Researcher: The target is a bacterial glyoxalase: MDPVVHFELPYDNPNRIATFYESVFGWKAQFLGEQMGDYILVTTAEADVKPGAPAGAIDGGFYRNNPDWPAHYPSVVIAVEDILSSMAKVARAGGKVLGEPMTIPGVGQYVSFLDTEGNRISMLQPSAEM

The starting binder is a nanobody, numbered sequentially along its chain: QVQLQESGGGLVQAGGSLRLSCAASGSTSNIASMGWYRQAPGKEREFVAGIDSDGITNYADSVKGRFTISRDNAKNTVYLQMNSLKPEDTAVYYCAVKQAFMIEDEYGRVLPYKYWGQGTQVTVSS

Computed backbone of the complex, before any changes:
């Protein structure tokens, strides 16, 4: 079973989205600036500090909408054990892998795909050297 | 690719102080935040304190007013000043660093990744 490990929501107004999620759900936002495409890192939980807290909490980000690539829908990153095997499974199941895996130093192998409904989703094979 | 070197743990009497240090080396570009977690015997690892690249700090309620986190960006080093220590603070303290990686694809994604240190023991005697 391959878990979701990251989520992403698009934004048009960075302060508006950050204020909304902080005020309603207490999420913490860190603005990364122009050098990082104005991405906003989001922390939804620091740790399970009380009995009964949900296991499997994930963090995420807010990314800027690009008019040339209208990403109007939430997306997730799925951790996989073997990205090449998972890419083959995606293709056999009727999805479309978008290019080849790229290596992210210190993190692992990363690739996006379209599922059967046209949602853009990503896979990450974490580096064993971690 | 980021290596974390922790120091400063030890044995101290209740009411005493310790200062933990954690130096990040290796591929240290785009460190988004640094922080401390702790794990007491038989308990889950819990957040203690964090500091982001803009200097914004965050603390667990159990340590507010007693612990102070700080960062030397030039050295990629984070410090935890622990004052008024209590026996309940006894734990292995772990340094963590969150690094942000820009995905060079057509979609402009960023992927965060967290590195962990080996831990340093803090023991507070009554």
């Amino acid at each position: 079973m391959d878990p979701v490990v990251h989520f992403e929501l698009p934004y048009d107004n960075p302060n508006r989205i950050a204020t909304f999620y902080e005020s309603v759900f207490g999420w913490k936002a860190q603005f990364l600036g122009e050098q990082m495409g104005d991405y906003i890192l989001v922390t939804t939980a620091e740790a399970d500090v009380k009995p009964g807290a949900p296991a499997g909490a994930i963090d995420g980000g807010f990314y800027r909408n690009n008019p040339d690539w209208p990403a109007h829908y939430p997306s997730v990153v799925i951790a996989v054990e073997d990205i090449l095997s998972s890419m083959a499974k995606v293709a056999r199941a009727g999805g479309k892998v978008l290019g080849e895996p790229m290596t992210i130093p210190g993190v692992g192998q990363y690739v996006s795909f379209l599922d059967t409904e046209g949602n853009r989703i990503s896979m990450l094979q974490p580096s064993a050297e971690m | 690719q980021v290596q974390l070197q922790e120091s400063g743990g030890g044995l101290v009497q209740a009411g005493g102080s310790l200062r933990l240090s954690c130096a990040a080396s290796g591929s240290t570009s785009n460190i988004a935040s640094m922080g401390w977690y702790r794990q007491a015997p038989g308990k889950e690892r819990e957040f203690v304190a964090g500091i982001d690249s803009d200097g914004i700090t965050n603390y667990a309620d159990s340590v507010k007013g007693r612990f102070t986190i700080s960062r030397d960006n030039a050295k990629n080093t984070v410090y935890l000043q622990m004052n008024s220590l209590k026996p309940e603070d006894t734990a292995v303290y772990y340094c963590a660093v969150k690094q942000a990686f820009m995905i060079e694809d057509e979609y402009g994604r960023v992927l965060p990744y967290k590195y962990w240190g080996q831990g340093t023991q803090v023991t507070v005697s009554s």

Modeller: Every structure and outcome here is computed rather than measured.

Researcher: How does Y113K affect the binder's predicted affinity?

Modeller: Predicted affinity increases, and this variant becomes the template for further swaps. In CDR3, Tyr113 rests against target Val107 and Met130, whereas lysine hydrogen-bonds to the backbone of target Gly106. Binder Glu106 also gains a salt bridge to target Arg120, so the benefit may partly reflect the loop settling differently.

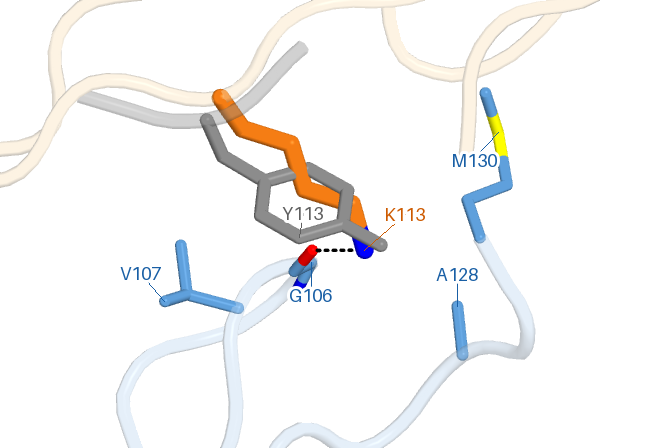
Y113K beside target Gly106, Val107 and Met130, with the old side chain gray, the new one orange and target residues blue. Only one of the repeated predictions is pictured each time, with dashes for its possible hydrogen bonds; only those that persist from model to model count as bonds in the text.

Researcher: If we swap in E106T, does the modelled hold change?

Modeller: Not really; it is predicted to stay about the same, so the template stands. Glu106 in CDR3 bonds to target Ser112 and Arg120, while threonine only grazes target Trp69. Those polar bonds seem dispensable, perhaps because they barely repay the cost of shedding water.

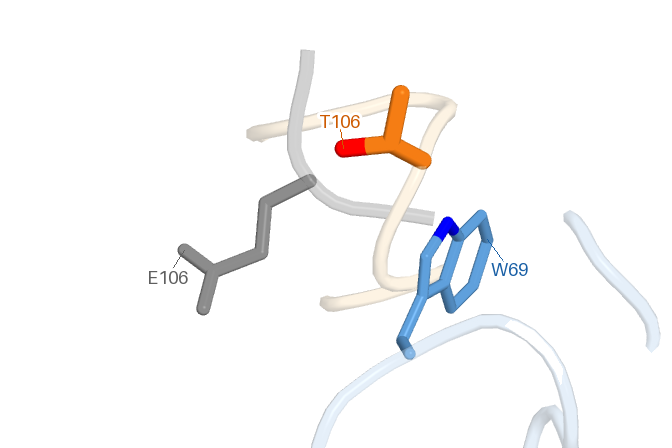
E106T near target Trp69, with the old binder laid onto the new pose.

Researcher: After F101E, does predicted binding go down?

Modeller: Yes, predicted binding drops sharply. Phe101 in CDR3 lies against target Ile104 and Val107, and with glutamate the binder cannot be placed reliably. A charge is probably unwelcome on that hydrophobic patch.

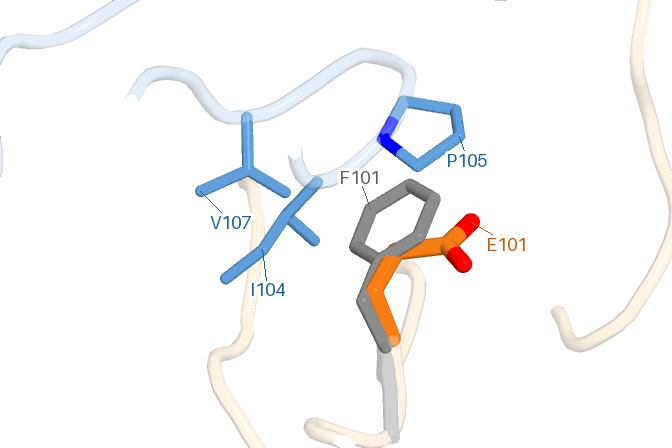
F101E with target Ile104, Pro105 and Val107.

Researcher: Is D54N expected to let the binder engage more strongly?

Modeller: Yes, more strongly in the prediction, and it joins Y113K in the template. Asp54 in CDR2 hardly reaches target Phe31, but asparagine hydrogen-bonds to that residue's backbone. Its amide can donate a hydrogen bond, which aspartate cannot, and that may explain the gain.

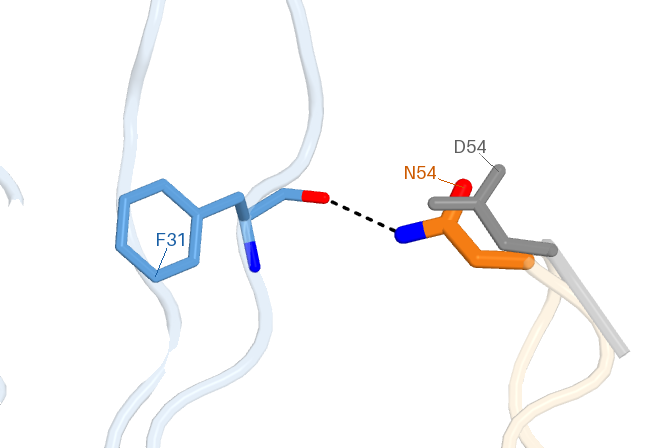
D54N beside target Phe31.

Researcher: Does F101Y help or hurt?

Modeller: Neither, by prediction, so the template keeps phenylalanine. Tyrosine preserves the packing against target Ile104 and Val107 and adds Pro105. Either aromatic ring seems to supply the nonpolar surface that glutamate lacks.

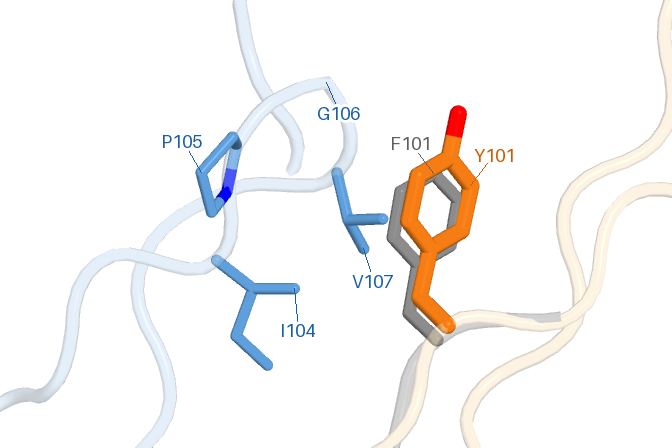
F101Y with target Ile104, Pro105 and Val107.

Researcher: What does L111R do to computed affinity?

Modeller: Computed affinity decreases greatly. Leu111 in CDR3 sits among target His6, Tyr110 and Leu124. Arginine hydrogen-bonds to His6 and touches Val107 and Tyr110 on the target, but leaves Leu124. Burying a charge in this largely nonpolar spot probably costs more than the bond returns.

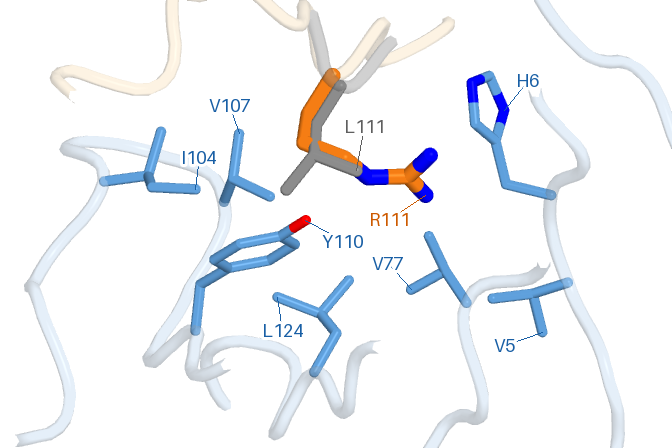
L111R among target His6, Val107, Tyr110 and Leu124.

Researcher: With F101Y and P112Y together, is the predicted hold any different?

Modeller: Yes, the binder is predicted to lose much of its hold. F101Y alone is neutral, which points to P112Y. Pro112 in CDR3 nestles against target His6 and Leu41; tyrosine keeps both and adds a hydrogen bond to target Asp59. Those contacts don't explain the drop, but proline's compact, rigid ring may be needed to shape the loop.

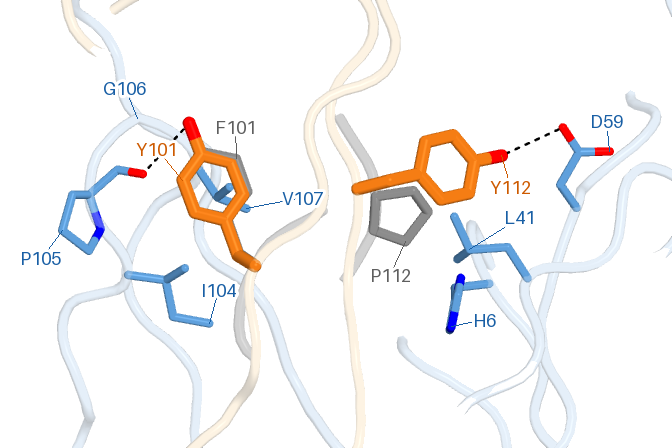
F101Y and P112Y with target His6, Leu41, Asp59, Ile104 and Val107.

Researcher: Will I103Q with E106T strengthen the modelled engagement?

Modeller: No, modelled engagement weakens. Ile103 in CDR3 covers target Met102, Ile104 and Tyr110. Glutamine touches target Ile104 and Pro105 instead, and binder Phe101 loses its hydrophobic contacts. Binder Thr106 meets target Met102 and Tyr110 without glutamate's polar bonds. Since E106T is neutral on the earlier template, the polar replacement for isoleucine is the likelier cause.

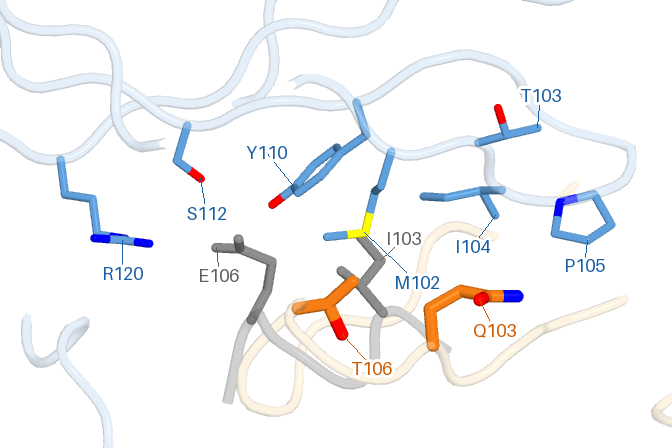
I103Q and E106T with target Met102, Ile104, Pro105 and Tyr110.

Researcher: Is E106D a help or a hindrance?

Modeller: Neither; predicted binding is about level, and the template is unchanged. The shorter aspartate has no steady partner, giving up glutamate's contacts with target Tyr110, Ser112 and Arg120. As with threonine, the binder seems to manage without them.

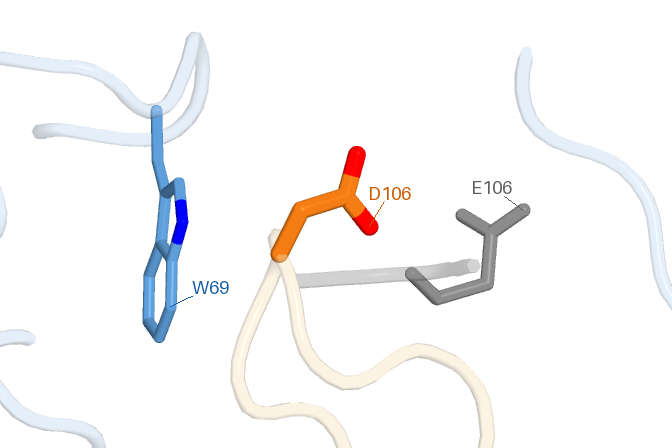
E106D near target Trp69, with the old binder superimposed on the new pose.

Researcher: Evaluate the effect of K98F plus A100Y on predicted affinity.

Modeller: Predicted affinity falls steeply, and no dependable binding arrangement emerges. In the template's CDR3, Lys98 hydrogen-bonds to target Thr43 and forms a salt bridge with Asp59, while binder Ala100 brushes target Leu32, Met36 and Leu41. Phenylalanine cannot make lysine's bonds, and tyrosine may be too bulky, but their effects cannot be separated here.

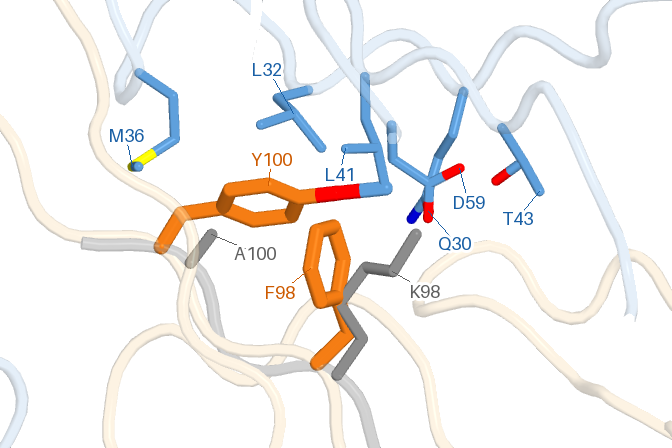
K98F and A100Y with target Leu32, Met36, Leu41, Thr43 and Asp59.

Researcher: If we swap in K113S, is the binder expected to hold on differently?

Modeller: Yes, it is expected to hold less well. Serine keeps the hydrogen bond to the backbone of target Gly106. In the current template, however, Lys113 also leans on that glycine and forms a salt bridge with target Glu129. Serine does neither, suggesting that length and positive charge matter.

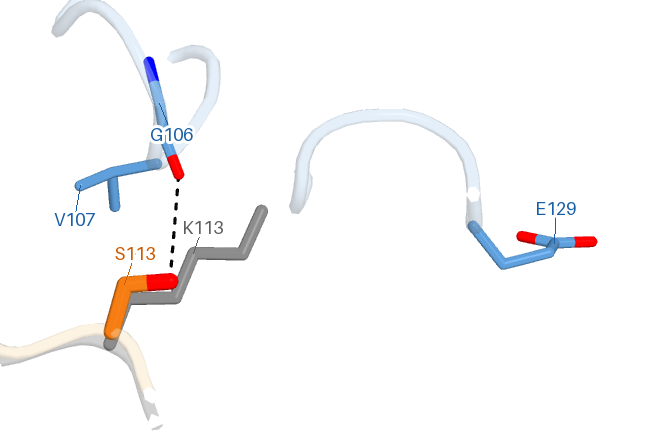
K113S with target Gly106, Val107 and Glu129.

Researcher: Does computed binding go down after Y107S?

Modeller: No, computed binding stays roughly level, and the template keeps tyrosine. Tyr107 in CDR3 rests on target Trp69, whereas serine only skims target Tyr63, Trp69 and Pro70. The ring appears to contribute little. Meanwhile, the salt bridge to target Arg120 passes from binder Glu106 to Asp105.

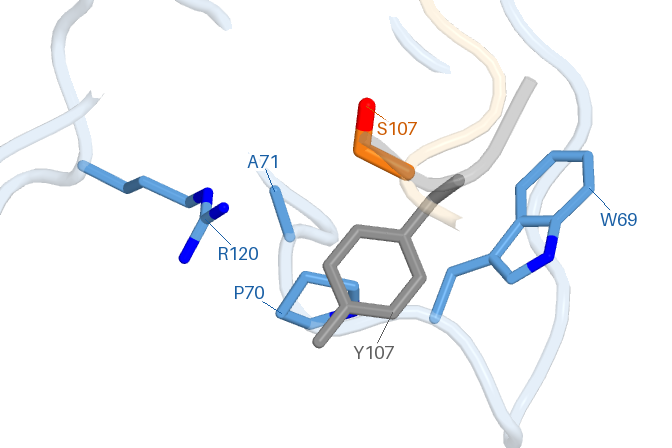
Y107S near target Trp69, Pro70 and Arg120.

Researcher: Are I103D and R109G together predicted to make the binder engage more strongly?

Modeller: No, far less strongly in the prediction, with no trustworthy placement of the binder. The template's Ile103 lies on target Met102, Ile104 and Tyr110, and its Arg109, also in CDR3, forms a salt bridge with target Glu8 and a hydrogen bond with Tyr63. Aspartate brings charge to a hydrophobic patch, while glycine removes arginine's bonds and adds flexibility. Either or both could be responsible.

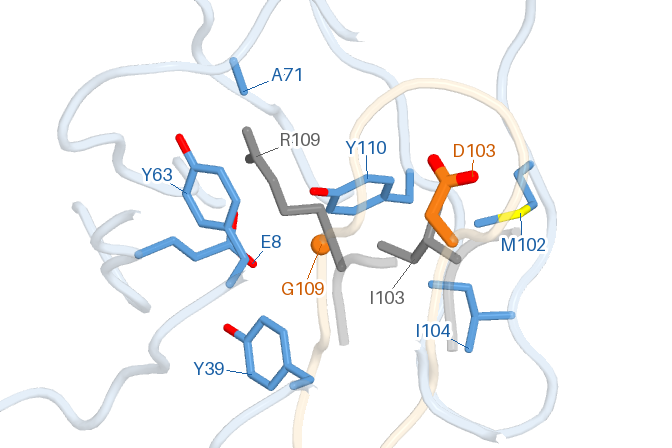
I103D and R109G with target Glu8, Tyr63, Met102, Ile104 and Tyr110.

Researcher: Does E106Y with Y115N help or hurt?

Modeller: Neither, as modelled, so the pair is not kept. Binder Tyr106 trades glutamate's polar bonds for packing across target Met102, Tyr110, Val111 and Ser112, while binder Ile103 and Asp105 lose touch with that methionine. These changes may cancel out. At the end of CDR3, Tyr115 only grazes target Gly106, and asparagine makes no lasting contact.

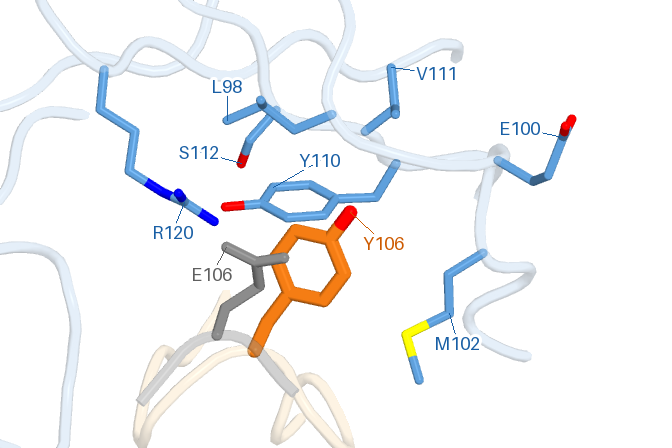
E106Y with target Met102, Tyr110, Val111 and Ser112.

Researcher: What is the effect of D52H on modelled affinity?

Modeller: Modelled affinity decreases. Both side chains at this CDR2 position touch target Gln30, but with histidine, binder Ser53 loses its hydrogen bond to Gln30 and binder Asn54 loses its bond to the target's Phe31 backbone. The larger ring probably nudges its neighbours out of position.

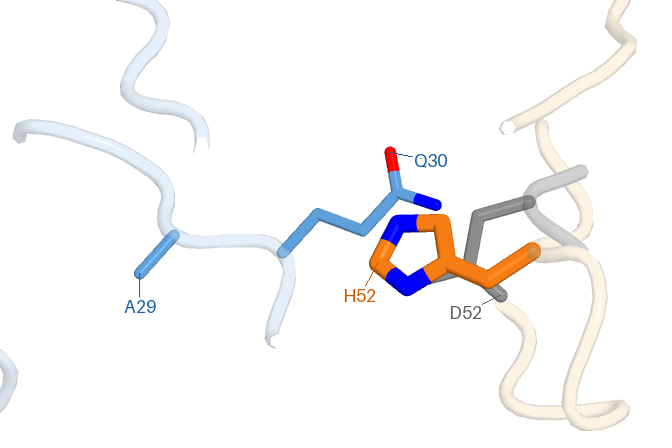
D52H beside target Ala29 and Gln30.

Researcher: With Y107L swapped in, does the predicted hold change?

Modeller: Not really; the predicted hold is much as before, and the template stays. Leucine lies against target Arg120, where tyrosine contacts target Trp69. Taken with the serine variant, this suggests a tolerant position.

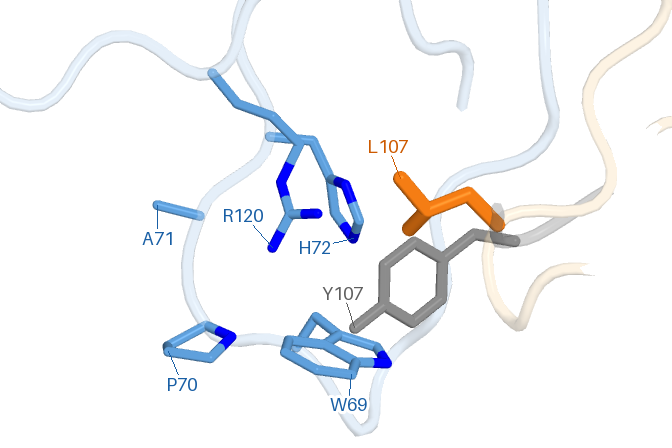
Y107L near target Trp69, Pro70 and Arg120.

Researcher: After S33P, is binding expected to go down?

Modeller: Yes, it is expected to go far down, and the binder's position becomes uncertain. Ser33 in CDR1 scarcely touches target Gln30, so lost contact explains little. Proline restricts the backbone and removes its amide hydrogen, which may disturb the fold beside binder Ala32, whose backbone bonds to that glutamine.

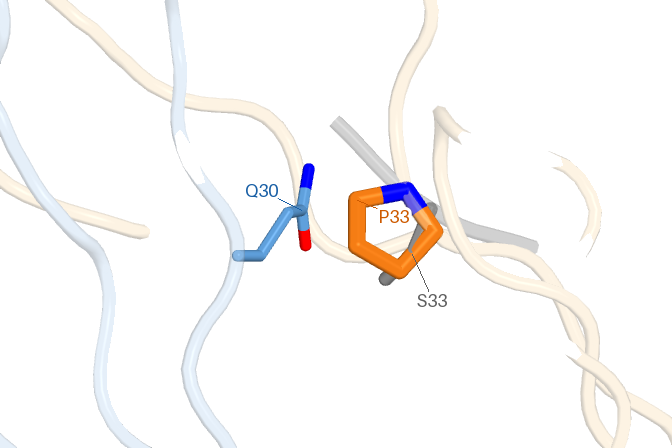
S33P beside target Gln30.

Researcher: Will E106D with G108P give stronger predicted engagement?

Modeller: Yes, predicted engagement is stronger, and both swaps enter the template. Gly108 in CDR3 only brushes target Met36 and Tyr39, whereas proline settles against target Gly37 and Trp69. Binder Asp106 touches target Pro70 and retains the salt bridge to Arg120. Binder Arg109 loses its salt bridge to target Glu8 but gains contacts with Tyr39 and Tyr110. E106D alone is neutral, so proline probably drives the gain through packing and loop stiffening, though it may depend on the aspartate.

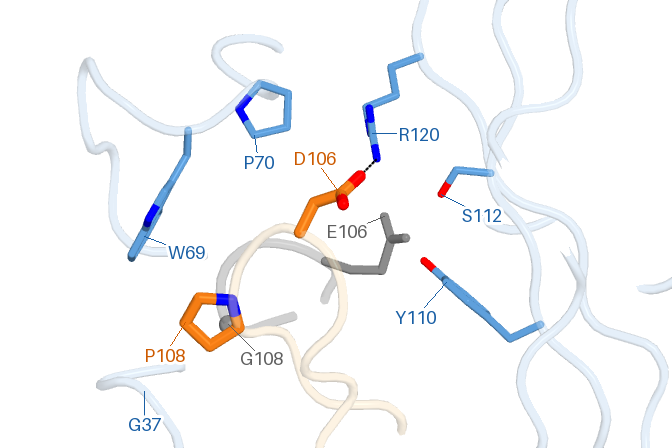
E106D and G108P with target Gly37, Trp69, Pro70 and Arg120.

Researcher: Which design is best overall?

Modeller: The one carrying D54N, E106D, G108P and Y113K. It is predicted to bind far better than the start, with moderate confidence in its interface: QVQLQESGGGLVQAGGSLRLSCAASGSTSNIASMGWYRQAPGKEREFVAGIDSNGITNYADSVKGRFTISRDNAKNTVYLQMNSLKPEDTAVYYCAVKQAFMIEDDYPRVLPKKYWGQGTQVTVSS

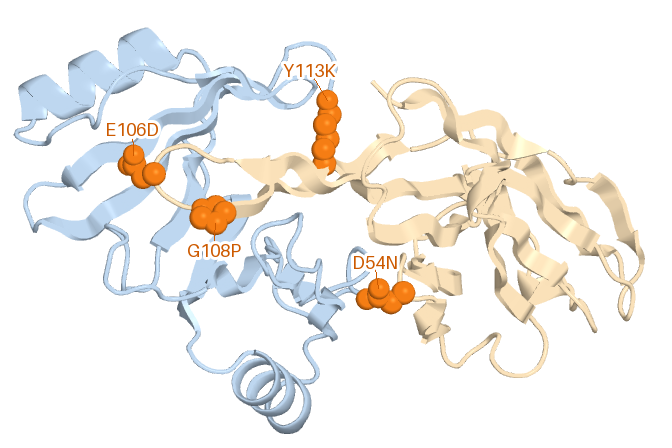
The whole final complex, with the target pale blue, the binder pale orange and side chains that differ from the start as orange spheres.

Researcher: What does this target want from a binder?

Modeller: The predictions favor a CDR3 that covers the target's nonpolar surface. That means an aromatic ring at binder position 101 against target Ile104 and Val107, probably a hydrophobic residue such as isoleucine at binder 103, and leucine at binder 111 against target His6, Tyr110 and Leu124. Binder Val110, never varied here, sits on target Leu32, Met36 and Tyr39. Prolines at binder 108 and 112 appear to suit the loop's shape.

Around that core, they favor lysine at binder 113, long enough to reach target Gly106 and sometimes Glu129, and small polar residues in CDR2, where Asp52, Ser53 and Asn54 meet target Gln30 and Phe31. Binder Lys98, paired with target Asp59, and binder Arg109 seem worth keeping, although each is changed only alongside another swap. Binder positions 106 and 107 accept quite varied side chains.

The predictions argue against charge on the hydrophobic patches, extra bulk at binder 52 or 112, and proline at binder 33. They also suggest that an added hydrogen bond does not rescue a side chain that otherwise fits its surroundings poorly.